# Reading an antibody interface, mutation by mutation

The target was a plasmid stabilization protein from Gammaproteobacteria.

Target sequence: MSYSFHPAAEAELLESVGYYESRVAGLGGTLIREFETLARLISDAPRAWQVELTPDIRKAPLQRFPLSIIYREQTGNVQILAIAHERRRPQYWLNRFHKS

Starting antibody Fv, with VH and VL each numbered sequentially: VH: EVQLVESGGGLVQPGGSLRLSCAASGFYVEYQRMNWVRQAPGKGLEWVGQIKPVFVGNTTHYAESVKGRFTISRDDSKNSLYLQMNSLKTEDTAVYYCARLLGVSSGEMDYWGQGTTVTVSS VL: DIVMTQTPLSLSVTPGQPASISCKSSQSLVDDDGKNYLNWVLQKPGQSPQRLIYEASNRDSGVPDRFSGSGSGTDFTLKISRVEAEDVGVYYCMQSLDGLTFGQGTKLEIK

Modelled complex:
Amino acid sequence: MSYSFHPAAEAELLESVGYYESRVAGLGGTLIREFETLARLISDAPRAWQVELTPDIRKAPLQRFPLSIIYREQTGNVQILAIAHERRRPQYWLNRFHKS
Amino acid sequence: EVQLVESGGGLVQPGGSLRLSCAASGFYVEYQRMNWVRQAPGKGLEWVGQIKPVFVGNTTHYAESVKGRFTISRDDSKNSLYLQMNSLKTEDTAVYYCARLLGVSSGEMDYWGQGTTVTVSS
Amino acid sequence: DIVMTQTPLSLSVTPGQPASISCKSSQSLVDDDGKNYLNWVLQKPGQSPQRLIYEASNRDSGVPDRFSGSGSGTDFTLKISRVEAEDVGVYYCMQSLDGLTFGQGTKLEIK
Repeated sequence: MSYSFHPAAEAELLESVGYYESRVAGLGGTLIREFETLARLISDAPRAWQVELTPDIRKAPLQRFPLSIIYREQTGNVQILAIAHERRRPQYWLNRFHKS
Repeated sequence: EVQLVESGGGLVQPGGSLRLSCAASGFYVEYQRMNWVRQAPGKGLEWVGQIKPVFVGNTTHYAESVKGRFTISRDDSKNSLYLQMNSLKTEDTAVYYCARLLGVSSGEMDYWGQGTTVTVSS
Repeated sequence: DIVMTQTPLSLSVTPGQPASISCKSSQSLVDDDGKNYLNWVLQKPGQSPQRLIYEASNRDSGVPDRFSGSGSGTDFTLKISRVEAEDVGVYYCMQSLDGLTFGQGTKLEIK
């Protein structure tokens, strides 16, 4: 199964990578690798993580970063709705799932 | 320190091809959206196209004026960006800049190279 | 394509006086995140372009506070509260919502 980005989630990932790389050289690369690993695990088993918003919005946390992948399963695809920082308001991404 | 250095400009006849290069240092092109922008003599700035990193899909977008003729690519191992220009026209005559524009919400400074000149003339 | 229209195309300003440049877009530059994808860029004579303002109103590092951006959606303004000789050049608005599109540029000169 593949995954795709909501445009806002893509922007959040790009900015997070840039932020961490600017703090410590190489840390952006670490974030990318951890994101890709988790995204592949989600794509292989999309129902393995806790439901964040019923019935089908789920949250998968990264290990080394204060970020979580917010996603939903679509037909043949996983859509990433947010790369959510733990300090953001819970469910700030709610308006994103109303767009395909 | 961040640097972007364009090269490969020159004189070419209409219908010809040219490949521009952009060597980056002080940051990794692998992590960034990268752009080409051009400026015809005595004219304003015109966006040519953008390439996104592999980790967000490795997609390209082009201005309508160059779509189908120009191709953006990068070599992350050489930290370099390329612009392949085919079927060149006299209106493609310009100074070509590569540019890093960090995410629109982050507030990081953008960087532009010094430019390389392409002249398309019979 | 998103069309960016600047007015005026040329300004001649006495040093110390204010200047104002308008930029209109053919489509709203606000996305789902509530941010305005509008930038202001200055190209000084003989130099590469440099970004002044991002997200309509945020100054880049090192940009003097006499520069301010405002507006939202389709209508944006760059103001210089007191023009100095070093401010001469061509000012472009630039949208970054869908690709990048520049306005025509506004040439600022000192009277």

All structures and binding effects described here were predicted by computation, and none was measured in an experiment.

## The heavy-chain loops

The VH Y31K variant was predicted to bind far less avidly than the starting design, the first incumbent. In CDR-H1, VH Tyr31 had rested against target Glu21, Gly28, Gly29 and Ile32. Glycines leave a helix surface open to a flat ring, and a flexible, charged lysine was probably a poor substitute. The variant could not be placed reliably on the target, so its own contacts were unknown.

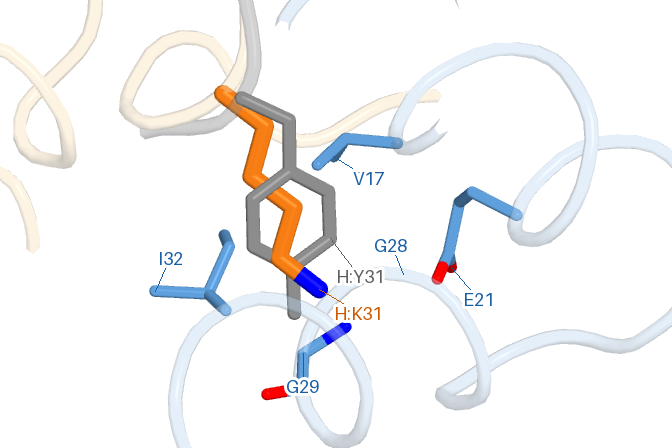
VH Y31K laid onto the earlier design's pose, with the old side chain gray, the new one orange, and target Val17, Glu21, Gly28, Gly29 and Ile32 blue. Throughout, dashed lines are the polar contacts of just the one model drawn; the discussion ignores those that don't recur across predictions.

When VH G103A was modeled, the complex was destabilized. VH Gly103 in CDR-H3 had only grazed target Glu15, whereas alanine packed against it. The added contact did not pay off, perhaps because the methyl group restricted the loop or kept water from the acidic side chain.

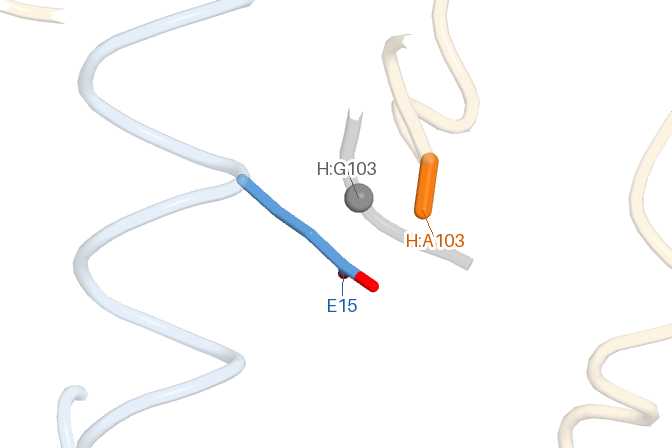
VH G103A beside target Glu15.

Making VH N58G/G107S raised predicted binding sharply, and this variant became the incumbent. Neither position, in CDR-H2 and CDR-H3 respectively, held a lasting contact with the target before or after, so contacts did not explain the gain. Adding or removing glycine changes the shapes a loop can adopt, which may have mattered, but neither mutation could be credited alone.

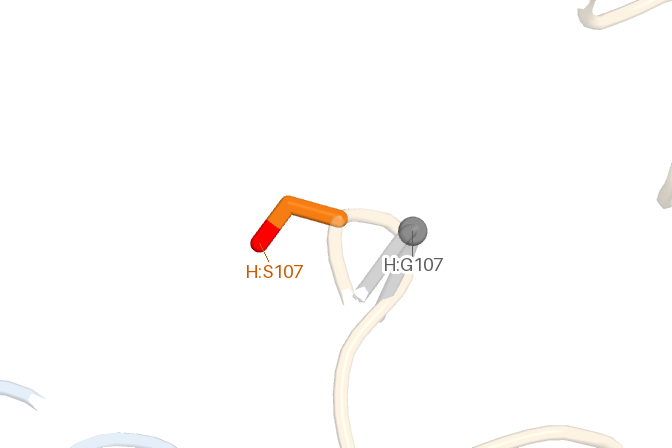
VH G107S, with no target residue close enough to be drawn.

The VH Y31W/S105D variant was expected to bind much less avidly than the new incumbent. Tryptophan kept the packing of VH Tyr31 on target Val17, Glu21, Gly28, Gly29 and Ile32, but lost its hydrogen bond to the Gly29 backbone. In CDR-H3, VH Ser105 had brushed target Glu15, while aspartate found no steady partner. The bulkier ring, repulsion between the two acids, or both could have been responsible.

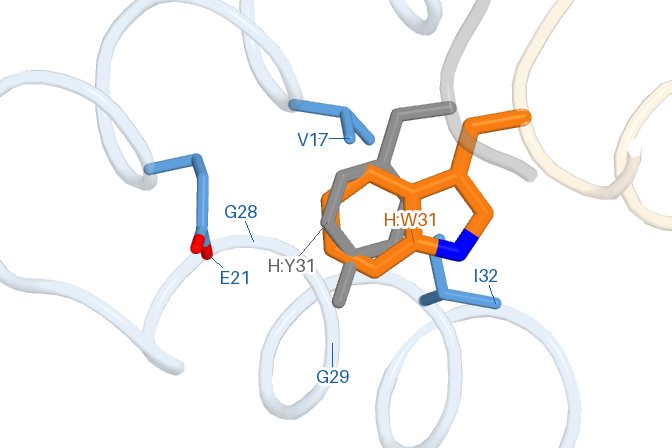
VH Y31W with target Val17, Glu21, Gly28, Gly29 and Ile32.

## The target helix from Glu10 to Arg23

When VH V56L was modeled, the complex was strongly destabilized. VH Val56 in CDR-H2 had sat against target Phe5, Glu10 and Leu14; leucine kept these and reached Leu13. Elsewhere, VH Tyr31 gained a hydrogen bond to target Glu21, but VH Pro53 came away from target Leu14. Leucine branches farther from the backbone than valine, and that shape may have disturbed how the loop was seated.

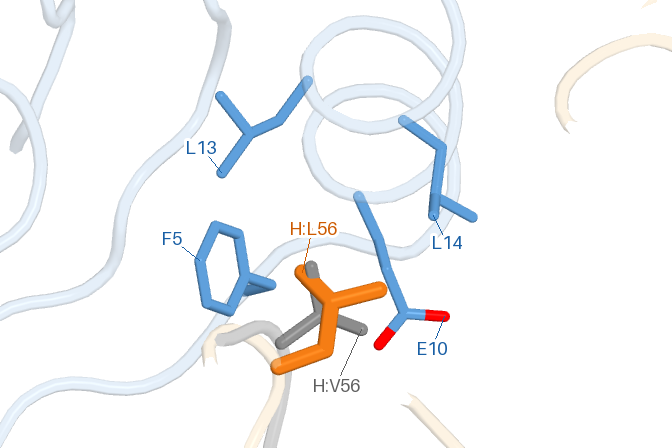
VH V56L with target Phe5, Glu10, Leu13 and Leu14.

With VH F55M/E108H, predicted binding fell steeply. VH Phe55 in CDR-H2 had covered a hydrophobic patch of target Leu13, Leu14, Val17 and Ile32, and methionine no longer reached Leu13. In CDR-H3, VH Glu108 had lightly touched target Ser22, while histidine lay against Gly18. The variant gave up both a rigid ring and a negative charge, and this comparison could not separate their costs.

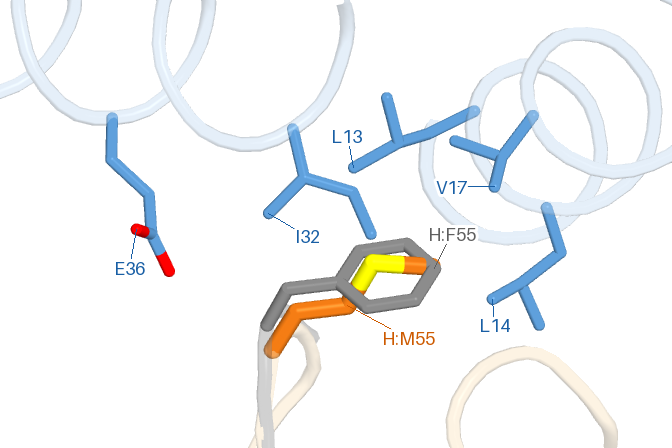
VH F55M with target Leu13, Leu14, Val17, Ile32 and Glu36.

The VH Y28P/V104L variant was predicted to bind about as well as the incumbent, which stayed in place. Proline removed the faint contact between VH Tyr28 in CDR-H1 and target Glu21. VH Val104 in CDR-H3 had lacked a steady partner, whereas leucine met target Leu14, Val17 and Gly18, and VH Pro53 lost its contact with Leu14. Gains and losses may have canceled, or each may have mattered little.

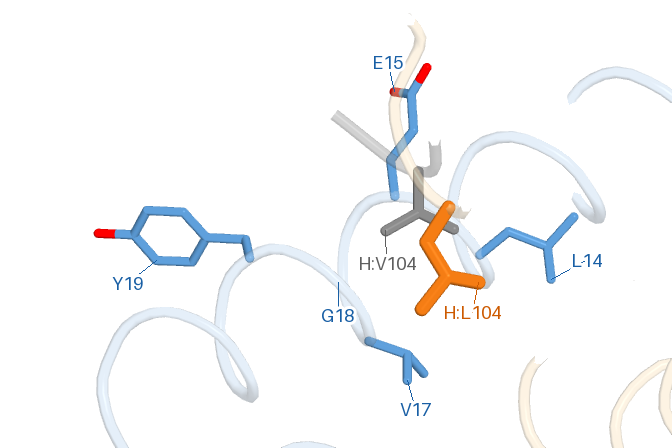
VH V104L with target Leu14, Glu15, Val17, Gly18 and Tyr19.

When VH R33K was modeled, the stability of the complex was essentially unaffected, and arginine was retained. VH Arg33 in CDR-H1 had leaned on target Leu14, while lysine formed a salt bridge with Glu10 instead. VH Tyr31 gained a hydrogen bond to target Glu21 and stopped packing on Gly29. Pairing charges means stripping water from them, which may be why the new bridge brought no net benefit.

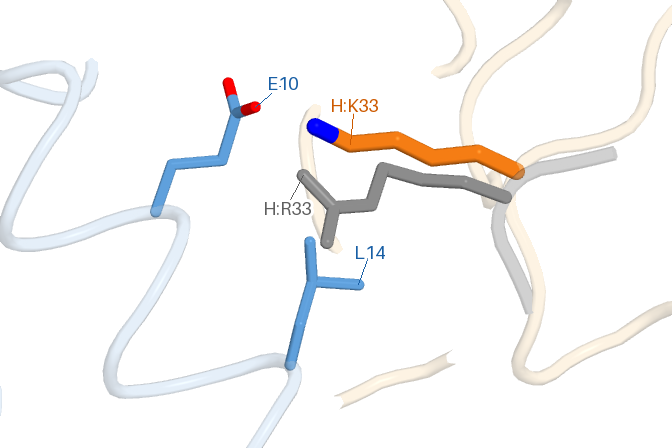
VH R33K with target Glu10 and Leu14.

Making VH K52R/V56L greatly lowered predicted binding. In CDR-H2, arginine preserved the salt bridge from VH Lys52 to target Glu10, and leucine kept valine's contacts with target Phe5, Glu10 and Leu14, but the pose shifted. VH Arg33 now paired with target Glu10, and VH Phe55 gained packing on target Glu36 and a backbone hydrogen bond to Tyr3. Meanwhile, VH Tyr31 lost target Val17, Glu21 and its hydrogen bond to Gly29. Since VH V56L had been very costly alone, the arginine was not necessarily at fault.

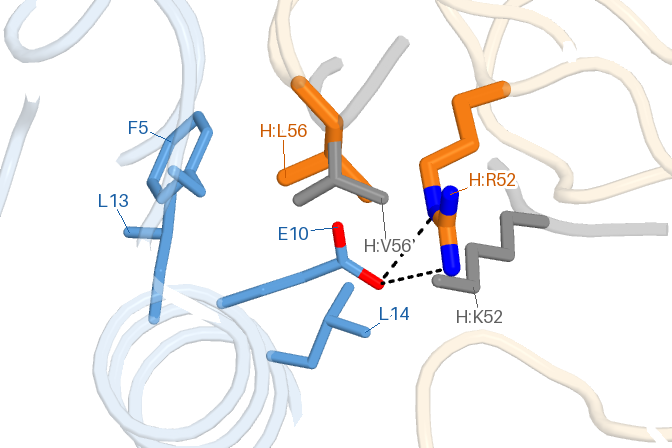
VH K52R/V56L with target Phe5, Glu10, Leu13 and Leu14.

The VH R33Y variant was expected to bind far less avidly than the incumbent. Tyrosine kept arginine's contact with target Leu14 and added a hydrogen bond to Glu10. VH Tyr31 changed partners just as it had with VH R33K, so that rearrangement was an unlikely cause. Because lysine was tolerated and tyrosine was not, the position appeared to favor a flexible, positive side chain near the acidic target Glu10.

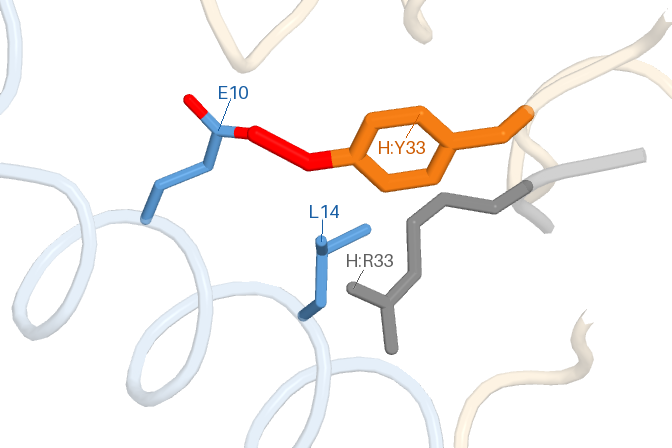
VH R33Y with target Glu10 and Leu14.

## CDR-H2, CDR-L1 and CDR-H3

When VH V56Y/VL D32W was modeled, the complex was severely destabilized. VH Val56 had contacted target Phe5, Glu10 and Leu14, and VL Asp32 in CDR-L1 had formed a salt bridge with target Lys99. No dependable pose emerged for the variant. Burying a tyrosine hydroxyl and replacing a paired charge with a bulky ring were both plausible penalties, but neither was isolated.

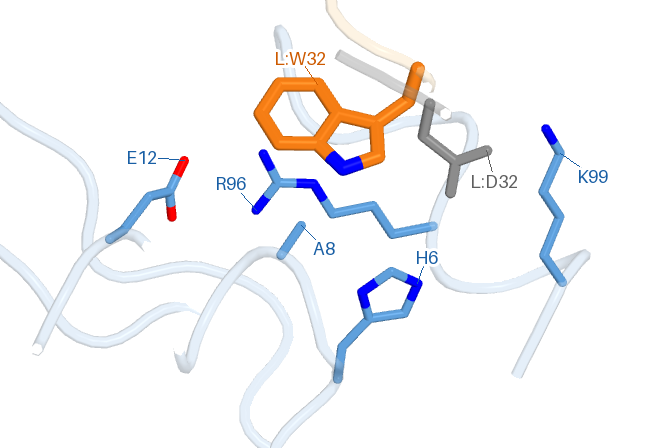
VL D32W laid onto the earlier design's pose, with target His6, Ala8, Glu12, Arg96 and Lys99.

With VH V104R, predicted binding stayed about level, and the mutation was not kept. Arginine reached target Ala11 where valine had made no lasting contact, while VL Asp32 lost its packing and salt bridge with target Lys99. This suggested that VH position 104 was permissive and that the light-chain bridge could be spared or compensated for.

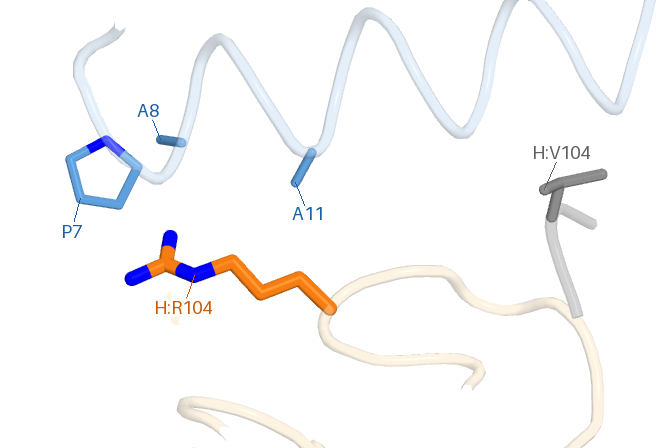
VH V104R, with the old binder laid onto the new pose, near target Pro7, Ala8 and Ala11.

## CDR-H1 and CDR-H2 across the two helices

The VH F55M variant was predicted to bind much less avidly than the incumbent. Its placement was too uncertain to show what replaced the ring's contacts with target Leu13, Leu14, Val17 and Ile32. Still, methionine was enough to cause a large loss without VH E108H. The patch seemed to call for a broad, rigid side chain as well as a hydrophobic one.

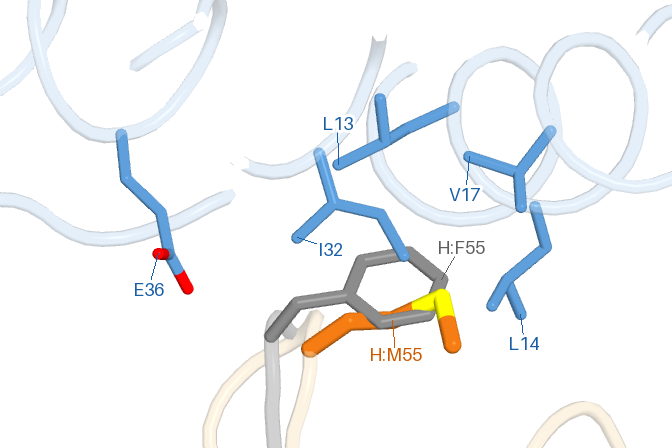
VH F55M near target Leu13, Leu14, Val17, Ile32 and Glu36.

When VH Y31I/F55L was modeled, the complex was destabilized. Of all the contacts made by VH Tyr31, isoleucine kept only target Val17. Leucine at VH position 55 retained target Leu13 and Ile32 but traded Leu14 and Val17 for Phe35 and Glu36. The pose shifted, and VH Arg33 also left target Leu14. The smaller aliphatic side chains probably covered the helices less well than the rings had, though their separate effects were unknown.

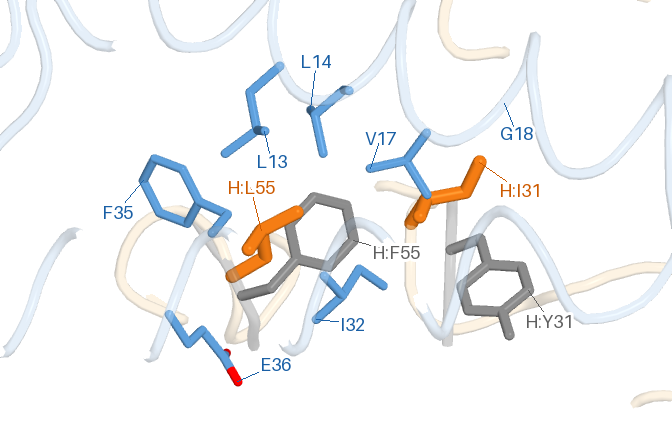
VH Y31I/F55L with target Leu13, Leu14, Val17, Gly18, Ile32, Phe35 and Glu36.

Making VH Y31F/V104I left predicted binding about the same, and the incumbent stood. Phenylalanine held on to target Val17, Glu21, Gly28 and Ile32, losing the packing and hydrogen bond at Gly29. Isoleucine only skimmed target Glu15, and VL Asp32 gained a contact with target Arg96. Unless these small additions masked a loss, the ring of VH Tyr31 mattered more than its hydroxyl.

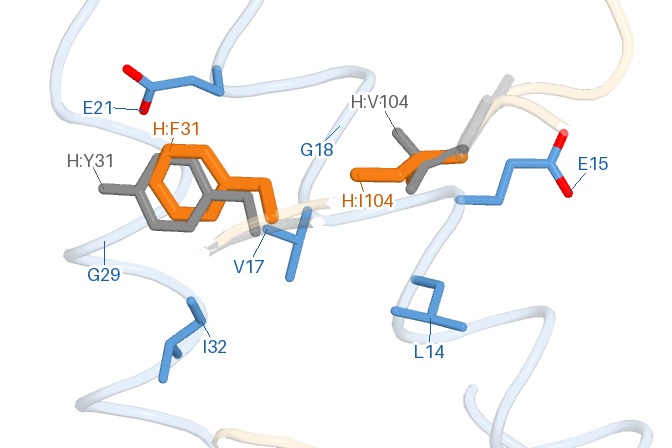
VH Y31F/V104I with target Leu14, Glu15, Val17, Gly18, Glu21, Gly29 and Ile32.

The VH V56F variant was predicted to bind more avidly than the incumbent, and replaced it. Phenylalanine kept target Glu10 and Leu14, gave up Phe5, and reached Leu13 and Val17. As the pose shifted, VH Tyr28 gained a backbone hydrogen bond to target Glu21 and packing on Ala25 and Gly26. In exchange, VH Lys52 lost its packing and salt bridge with target Glu10, and VH Tyr31 its hydrogen bond to target Gly29. Given how poorly leucine had fared here, the benefit probably came from the flat ring and the pose it allowed, rather than from size alone.

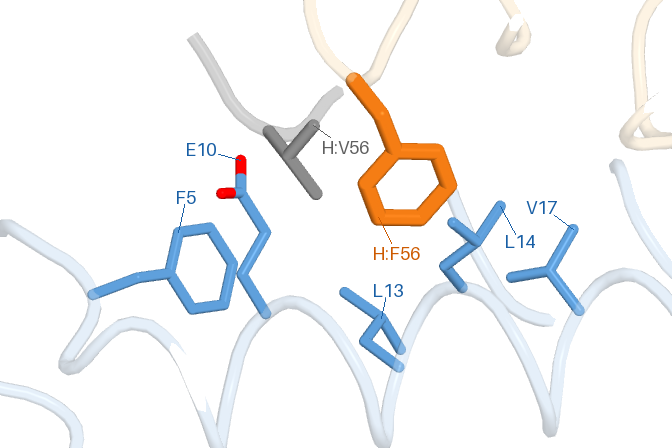
VH V56F with target Phe5, Glu10, Leu13, Leu14 and Val17.

When VH Y28T was modeled on this incumbent, the complex was greatly destabilized. Tyrosine's backbone hydrogen bond to target Glu21 and its packing on Glu21, Ala25 and Gly26 dwindled to a glancing contact with Glu21. VH Gln32 also lost target Glu21, and VH Phe56 lost target Val17. Threonine was probably too short to reach the loop between the helices. Proline had been tolerated here alongside VH V104L, but in a design where the tyrosine was scarcely engaged.

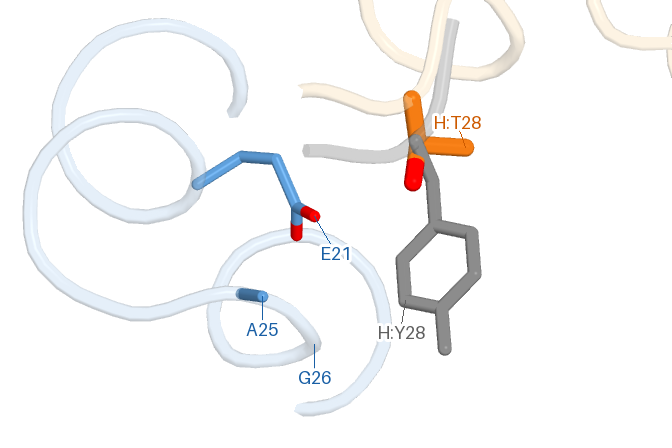
VH Y28T with target Glu21, Ala25 and Gly26.

## The whole interface

The best design carried VH V56F/N58G/G107S with VL unchanged, and was predicted to bind far more avidly than the starting antibody.

Final sequences: VH: EVQLVESGGGLVQPGGSLRLSCAASGFYVEYQRMNWVRQAPGKGLEWVGQIKPVFFGGTTHYAESVKGRFTISRDDSKNSLYLQMNSLKTEDTAVYYCARLLGVSSSEMDYWGQGTTVTVSS VL: DIVMTQTPLSLSVTPGQPASISCKSSQSLVDDDGKNYLNWVLQKPGQSPQRLIYEASNRDSGVPDRFSGSGSGTDFTLKISRVEAEDVGVYYCMQSLDGLTFGQGTKLEIK

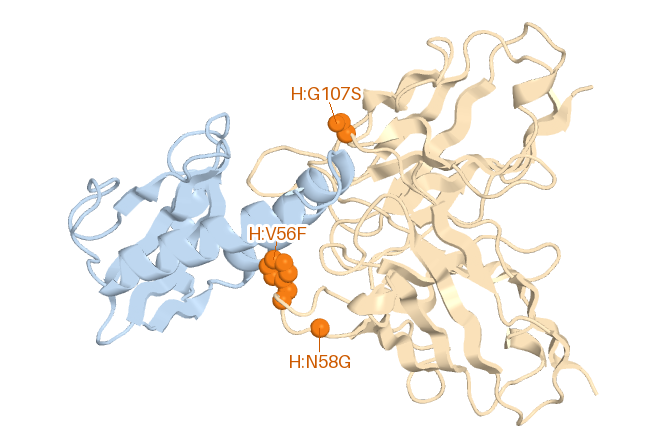
The final complex, with the target pale blue, the binder pale orange, and side chains that differ from the start as orange spheres.

The predictions favored aromatic side chains spread across two target helices and their connecting loop. In the confidently modeled final complex, VH Phe56 covered target Glu10, Leu13, Leu14 and Val17, and VH Phe55 had moved onto target Ile32, Phe35 and Glu36. VH Tyr31 lay over target Glu21, Gly28, Gly29 and Ile32, while VH Tyr28 reached the loop. Polar contacts surrounded these rings: VH Gln32 hydrogen-bonded to the backbone of target Gly18, and VH Glu108 and VL Asp33 formed salt bridges with target Arg23 and Arg88, respectively, although none was tested alone.

For this target, the models preferred phenylalanine at VH 55 and 56, tyrosine at VH 28, tyrosine or possibly phenylalanine at VH 31, and arginine or lysine at VH 33, with VH Gly58 and Ser107 kept as a pair. VH 104 accepted varied side chains without clear benefit. The predictions argued against lysine at VH 31, tyrosine at VH 33, methionine at VH 55, leucine at VH 56, alanine at VH 103, and threonine at VH 28 once its ring was engaged. Extra contacts alone were a poor guide, and side-chain shape appeared to matter more.